# Point mutations in a minibinder against inositol-1-monophosphatase

The binder covers a largely helical surface of inositol-1-monophosphatase from Actinomycetota. Small and aliphatic side chains lie among charged ones on this surface, and the site extends into neighboring loops. All structures and binding effects described here come from computational prediction, and none is measured.

Target sequence: MTADPADLLVLAEKTAREAGDLVRDKREAVERMAVAGTKSTPTDVVTESDTAAEALIRSRLFAARPDDGFLGEEDGSVAGSTGVEWVVDPIDGTVNYLYGLPQYAVSIAARIDGVVRAGVVHNPASGETWTAVSGGGAFLDGGPVRVSSCSSLSLALVGTGFGYDAVRRARQAAVLLEVVPAVRDIRRAGAAALDLCAVATGRLDGYYERGLNPWDLAAGGLIAAEAGAVVSGLRGAEAGNDLALAATPGVAAELTALLERLGADHD

Starting design, an 82-residue minibinder: RRRGRRFSSKELEEEFEDFLEEHGDFFSADDLKELKELFEEYKNTDDPREKYEIADEMIDFAFQYGFADAFIDLLILLFRGQ

Predicted structure:
């Protein structure tokens, strides 16, 4: 079968919602058991939920498309033969999930011949679902979304995030020291895929983060781009591990220049 | 985030027997019979495409019971059996 991005999106969205229900219900069940005095640790809950969600996603996708590839946060890389590769983060925002904060998401993207062509980001806590196919625009729960009209960095609401390593976090804090006075305000919401969707929806005017993996970025990056964001790295690079940036066209140049001057793509 | 290695054929059978011992009372007698039949098909299938199809059936079957620990354990078992 030839790969139609719209058909891939239908499969991805159904799968993301099902996985979202699983991880949300698992989290709620653990809270009830903790009230009753059961002995599960919070870290065990996150690990079990990640594994179960990835297993569910793999099973659904491969039942429909057994010859596709897979790239996930867990150690489940599978080479495919169709030119389609699924890029999956079963729980983006795991610290938020651990603490019961309602900012976490299931992220599923489909690459066709190395290019992201379909993407879904589903927040099980809010019930919100962002979708896009290449050239089709971006949607929130079926309604079209677009970036804001913000055209000045000093008026921009800017999101960011931090890695886990203390040395990297110290560098990120040093960058942030200079960014804070240059913008309207900062948001550190705790889920990269949802920050990208927030730019797509006009809830943020810009976003940057160092250290993202492909599964953090693939679906949300497409959604932001289809909503009219500039999505890039620094110094002419594509958005990636060194730095991912998403911003309104009016903000992107100033934000890029600032982050380049600060060396935000280096430790 | 390593979950351990894939099961050998003998390990897969042992793990399913352990699953039944731990979770068998969760299922009705008729449903447990059906799950065992699906597992036999899954275990005896050499075609990866057929394995995914049977696993999907087992997941749908178990999903009727919601997101209980039995369903989670089945997902992980099938993930390692592929």
């Amino acid at each position: 079968m030839t790969a139609d991005p719209a058909d891939l999106l239908v499969l991805a969205e159904k799968t993301a919602r099902e996985a979202g229900d699983l991880v949300r219900d698992k989290r709620e069940a653990v809270e009830r058991m903790a009230v009753a005095g059961t002995k599960s640790t919070p870290t065990d809950v996150v690990t079990e939920s990640d594994t179960a969600a990835e297993a569910l996603i793999r099973s659904r996708l491969f039942a429909a498309r057994p010859d596709d590839g897979f790239l996930g946060e867990e150690d489940g890389s599978v080479a495919g033969s169709t030119g389609v590769e699924w890029v999956v983060d079963p729980i983006d925002g795991t610290v938020n999930y651990l603490y019961g904060l309602p900012q976490y998401a299931v992220s599923i993207a489909a690459r066709i011949d190395g290019v992201v062509r379909a993407g879904v980001v589903h927040n099980p806590a809010s019930g919100e679902t962002w979708t896009a196919v290449s050239g089709g625009g971006a949607f929130l729960d079926g309604g079209p979304v677009r970036v804001s009209s913000c055209s000045s960095l000093s008026l921009a609401l800017v999101g960011t995030g931090f890695g886990y390593d203390a040395v990297r976090r110290a560098r990120q804090a040093a960058v942030l020291l200079e960014v804070v006075p240059a913008v309207r305000d900062i948001r550190r919401a705790g889920a990269a895929a949802l920050d990208l969707c927030a730019v797509a929806t006009g809830r943020l005017d810009g976003y940057y983060e160092r250290g993202l993996n492909p599964w953090d970025l693939a679906a949300g990056g497409l959604i932001a781009a289809e909503a009219g964001a500039v999505v890039s790295g620094l110094r002419g690079a594509e958005a990636g591990n060194d730095l991912a940036l998403a911003a309104t066209p009016g903000v992107a140049a100033e934000l890029t220049a600032l982050l380049e001057r600060l060396g935000a793509d280096h430790d | 985030r390593r979950r351990g290695r894939r099961f050998s054929s003998k390990e897969l059978e042992e793990e399913f027997e352990d699953f039944l011992e731990e979770h068998g009372d969760f299922f009705s007698a008729d449903d447990l019979k059906e799950l065992k039949e699906l597992f036999e098909e899954y275990k005896n299938t050499d075609d990866p495409r057929e394995k995914y199809e049977i696993a999907d059936e087992m997941i749908d079957f178990a999903f009727q019971y919601g997101f209980a620990d039995a369903f989670i354990d089945l997902l992980i078992l099938l993930f390692r059996g592929q």

Each step makes one mutation in the binder and compares the result with the running best, which is initially the starting design.

## Step 1: F63K

F63K replaces an aromatic residue in binder helix 3 with a long, positively charged one. The starting design cannot be placed reliably on the target, so F63 has no assignable contacts.

The mutant is a far better predicted binder and becomes the running best. K63 lies against target E18 and forms a salt bridge with it, although it also comes near the positive charge of target R60. The charge pair, which phenylalanine cannot make, probably helps to fix the binder in one orientation.

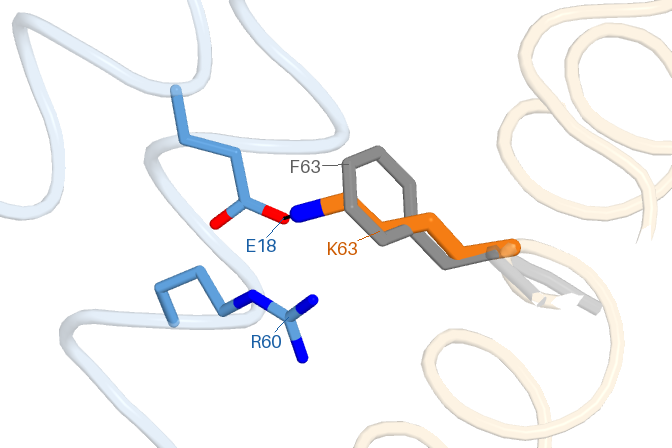
F63K with target E18 and R60, showing the old side chain in gray, the new one in orange and target residues in blue. The close-ups each come from a single predicted structure, whose polar contacts are dashed; a bond that most other predictions lack is treated as absent in the text.

## Step 2: R2H

Binder R2, in the N-terminal loop, has no persistent contact with the target and is changed to histidine.

Predicted binding is essentially unchanged, and the mutation is not kept. H2 also stays free of the target, while binder I72 loses its contact with target K26. Neither the arginine nor that contact appears to contribute much.

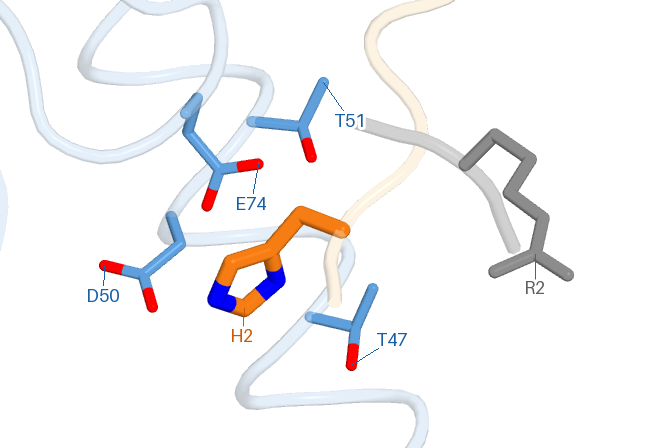
R2H with target T47, D50, T51 and E74, the old binder superimposed on the new pose.

## Step 3: L75F

L75F enlarges a residue of binder helix 4 that rests against target A52, A55 and L56.

The predicted effect is strongly negative, and L75 is retained. The mutant no longer has a reliable placement on the target. Leucine probably fits this hydrophobic patch closely, leaving too little room for a rigid aromatic ring.

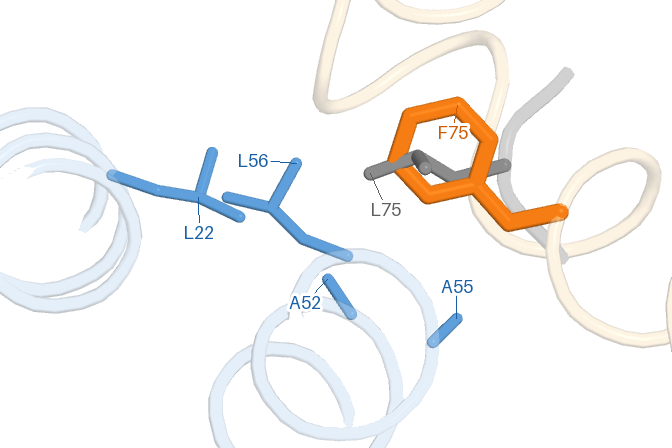
L75F with target L22, A52, A55 and L56.

## Step 4: I76V

Binder I76, also in helix 4, contacts target T51. Valine keeps its branched shape but is one carbon smaller.

The predicted effect is neutral, so the running best stands. V76 only grazes T51, and binder R3 now lies against that residue. Either the lost contact is minor or R3 compensates for it.

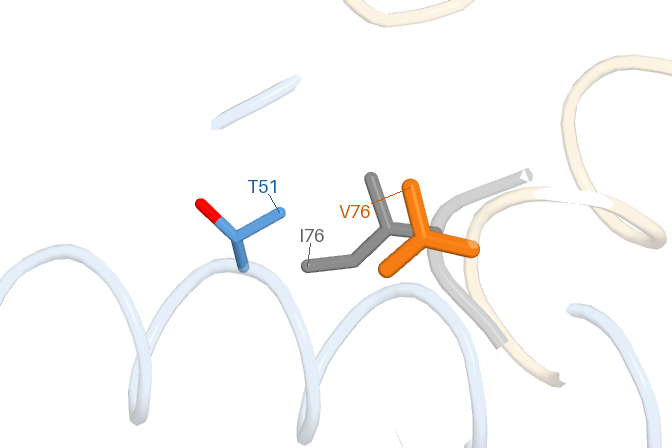
I76V with target T51.

## Step 5: F79A

F79A removes the ring from a residue of binder helix 4 that lies against target A55, R58 and D75.

Predicted binding is much stronger, and this design, carrying F63K and F79A, becomes the running best. A79 makes only marginal contact with target A55, so added contact at this position does not account for the gain. The ring may have crowded the charged R58 and D75, or kept the helix from settling onto the target.

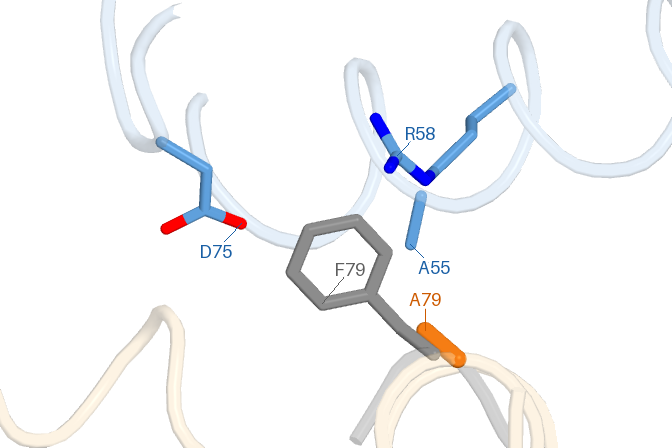
F79A with target A55, R58 and D75.

## Step 6: E53V

Binder E53, in helix 3, brushes target A63 and is replaced by valine.

The result is a poorer predicted binder and is discarded. V53 makes no lasting contact with the target. So light a contact is unlikely to explain the loss alone, and the lower helix propensity of valine may contribute.

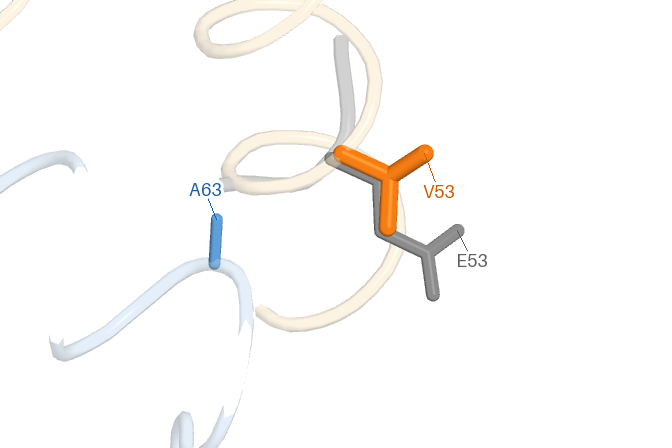
E53V with target A63.

## Step 7: D73P

D73P puts proline into binder helix 4, where the aspartate has no regular partner on the target.

Predicted binding is much weaker, and D73 stays. P73 does not engage the target either, but binder L75 loses target A55, and binder D60 approaches the similarly charged target E18. Proline lacks a backbone amide hydrogen and probably distorts the helix that presents L75.

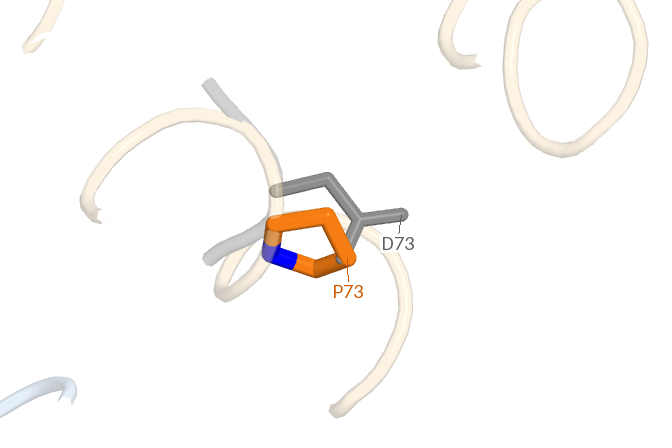
D73P, with no target residue near enough to draw.

## Step 8: R1H

The binder's first residue, R1, lightly touches target D75 and is changed to histidine.

The mutant is about as good a predicted binder as the running best and is not adopted. H1 has no consistent target contact, which suggests that the touch on D75 is dispensable.

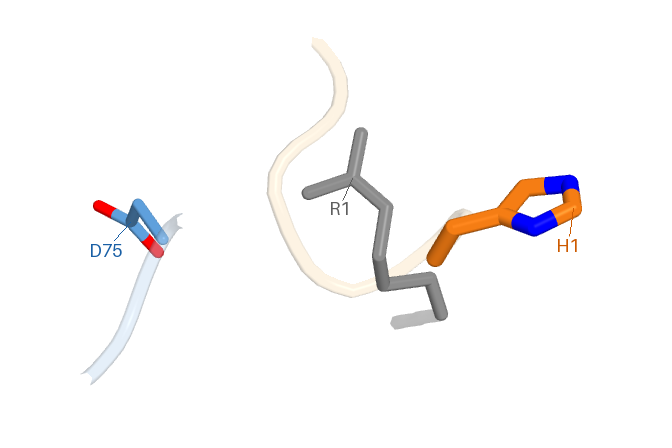
R1H with target D75.

## Step 9: A55I

Binder A55, in helix 3, has no sustained contact with the target. A55I gives it a larger, branched side chain.

The predicted effect is large and negative, and alanine is retained. I55 just reaches target S59, and salt bridges appear between binder R3 and target D75 and between binder D69 and target K26. These gains do not explain the outcome, but the added bulk may disturb how the binder's helices fit together.

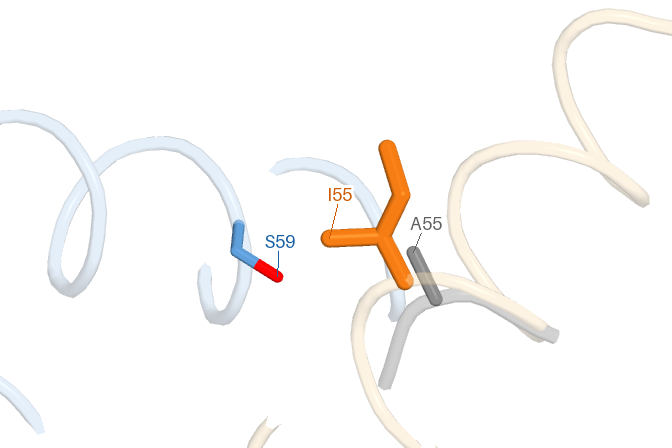
A55I with target S59.

## Step 10: F26L

F26L substitutes leucine for a phenylalanine of binder helix 1 that does not engage the target.

Predicted binding is weaker, so the running best is unchanged. L26 also lies away from the target, yet binder L75 loses its contact with target A55. The effect is probably indirect, with F26 supporting the fold that positions helix 4.

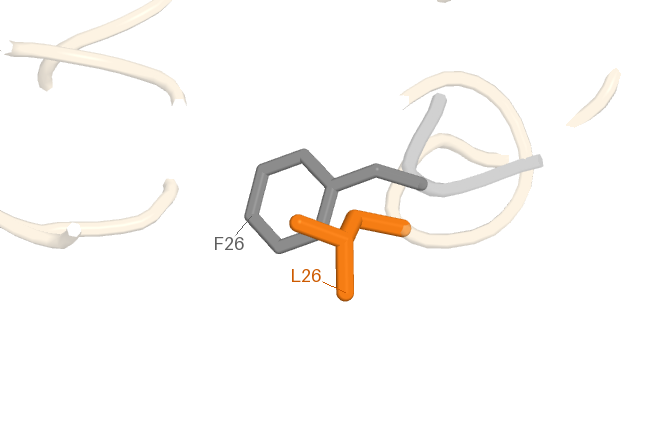
F26L, with no target residue within drawing distance.

## Step 11: D69L

Binder D69, in helix 4, has no stable target contact in the running best. Leucine replaces its charge with a hydrophobic group.

This mutant is a much poorer predicted binder and is dropped. L69 meets target M33, while binder L75 gains target L22 and binder I76 gains target E48. The new contacts suggest that helix 4 shifts, possibly into a less favorable position, though they do not themselves explain the loss.

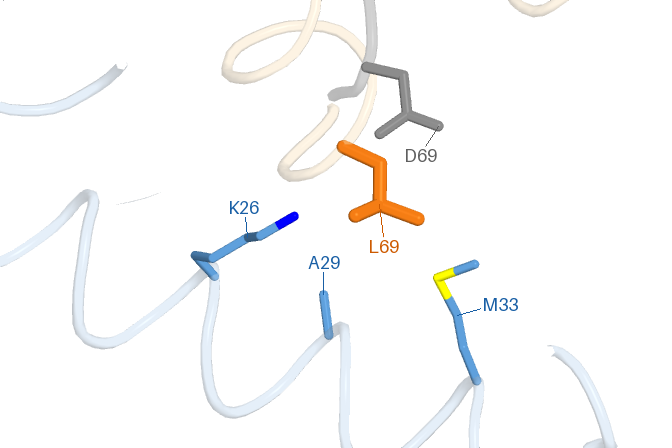
D69L with target K26, A29 and M33.

## Step 12: R49A

Binder R49, in helix 3, lies along target P66 and forms a salt bridge with target D67, both in a loop. R49A shortens it to a methyl group.

The predicted effect is markedly negative, and R49 is kept. A49 still contacts P66, and binder A79 sits more firmly against target A55, but the salt bridge is gone. That charge pair probably anchors this end of the interface.

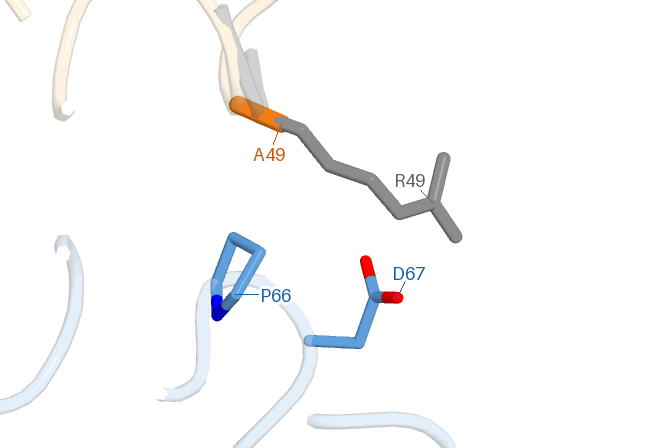
R49A with target P66 and D67.

## Step 13: F67E

F67E places a negative charge in the loop between binder helices 3 and 4, where the ring rests on target D21, L22 and D25.

Predicted binding becomes far weaker, and the mutation is rejected. E67 holds none of these contacts, and a new salt bridge between binder D69 and target K26 does not compensate. Glutamate probably covers L22 poorly and is repelled by the flanking aspartates.

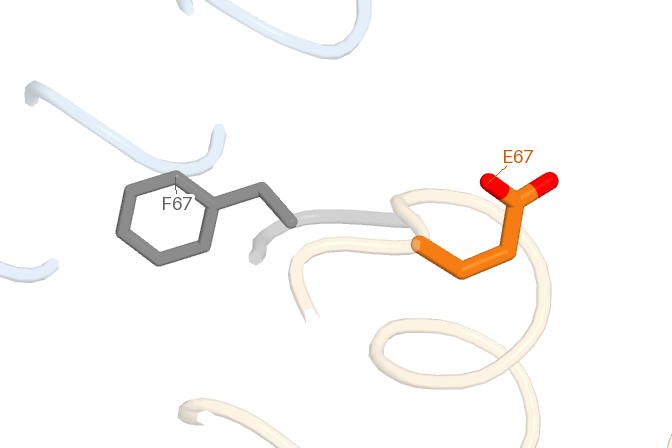
F67E, with the old binder superimposed on the new pose and no target residue close enough to show.

## Step 14: Y52F

Binder Y52, in helix 3, contacts target F62 and P66. Y52F removes only its hydroxyl group.

The design is a far poorer predicted binder, so tyrosine stays. F52 keeps the contact with F62 but loses P66. The hydroxyl may provide the reach needed to meet the target loop, although this alone may not explain so large an effect.

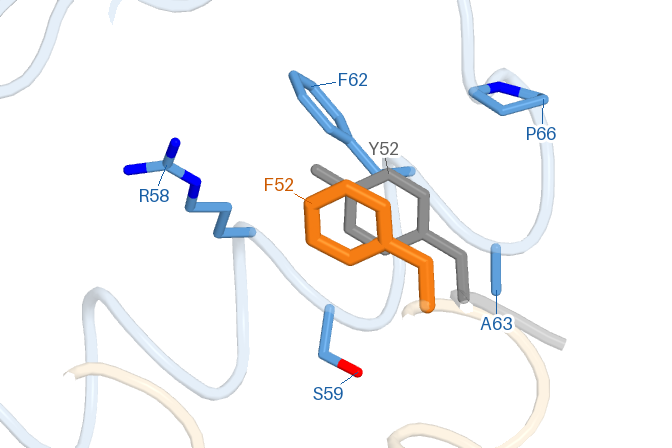
Y52F with target R58, S59, F62, A63 and P66.

## Step 15: D56S

Binder D56, in helix 3, forms a salt bridge with target R60 and lies against target A63. Serine is smaller and polar but uncharged.

Predicted binding is much weaker, and D56 is retained. S56 forms hydrogen bonds with R60, including one involving the backbone, but loses the salt bridge and the A63 contact. Binder I76 gains target E48. Neutral hydrogen bonds appear to be a poor substitute for a carboxylate beside this arginine.

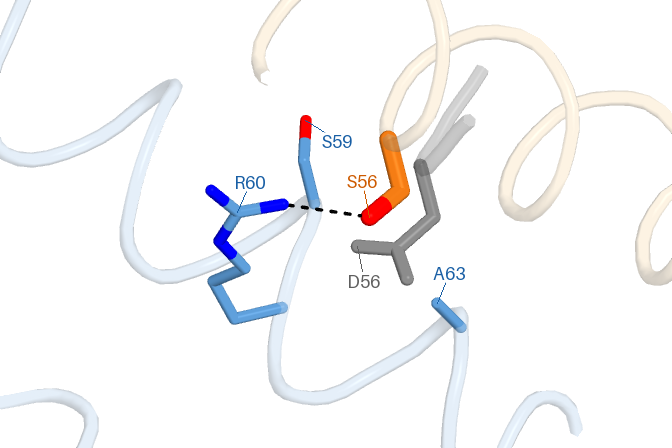
D56S with target S59, R60 and A63.

## Step 16: R49G

R49G removes the whole side chain with which binder R49 contacts target P66 and pairs with target D67.

The predicted effect is strongly negative, and the mutation is not carried forward. G49 only skims P66. Alanine and glycine both forfeit the salt bridge, which points to that interaction as the shared cause. Glycine may also loosen the helix.

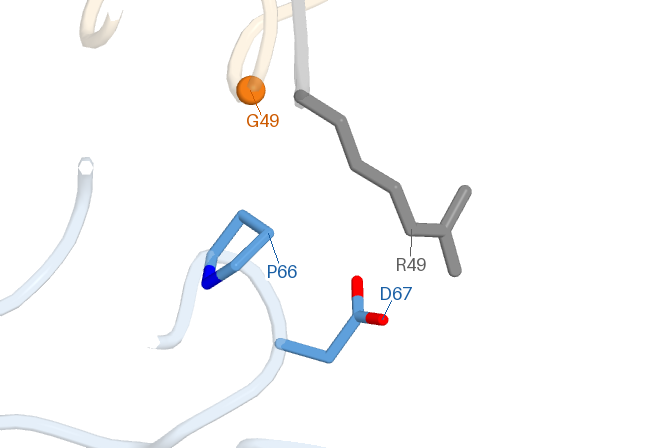
R49G with target P66 and D67.

## The overall best design

The overall best carries F63K and F79A. It is a far better predicted binder than the starting design, and its interface is modelled with confidence.

Final sequence: RRRGRRFSSKELEEEFEDFLEEHGDFFSADDLKELKELFEEYKNTDDPREKYEIADEMIDFAKQYGFADAFIDLLILLARGQ

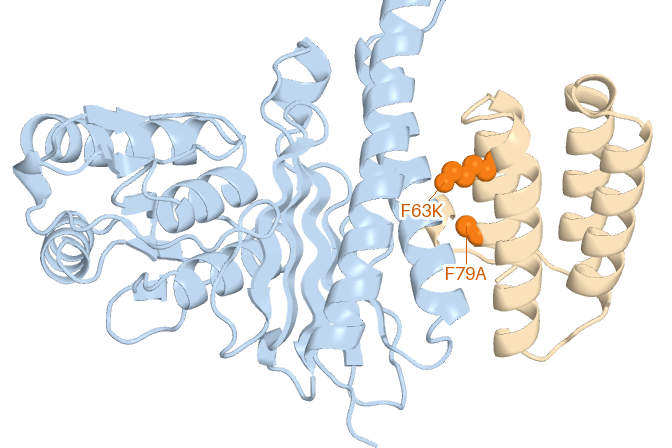
The final complex, with the target in pale blue, the binder in pale orange and the side chains that differ from the start as orange spheres.

## What the target wants from a binder

The predictions favor complementary charges along binder helix 3: R49 for target D67, D56 for target R60 and K63 for target E18. Binder D60 also pairs with R60, although no mutation tests it.

They also favor hydrophobic side chains of well-matched size. Binder Y52 spans target F62 and P66, binder F67 covers target L22 between the aspartates, and binder L75 fits target A52, A55 and L56. The untested binder I72 adjoins them on target L22 and A52. Binder position 79 does better with alanine than with phenylalanine, whereas position 76 accepts isoleucine or valine, and positions 1 and 2 tolerate histidine.

The predictions argue against a ring at binder position 75, an acid at 67, removal of the hydroxyl at 52 and loss of charge at 49 or 56. They also favor keeping binder F26, E53, A55, D69 and D73, which make little or no target contact but may maintain the fold and its placement.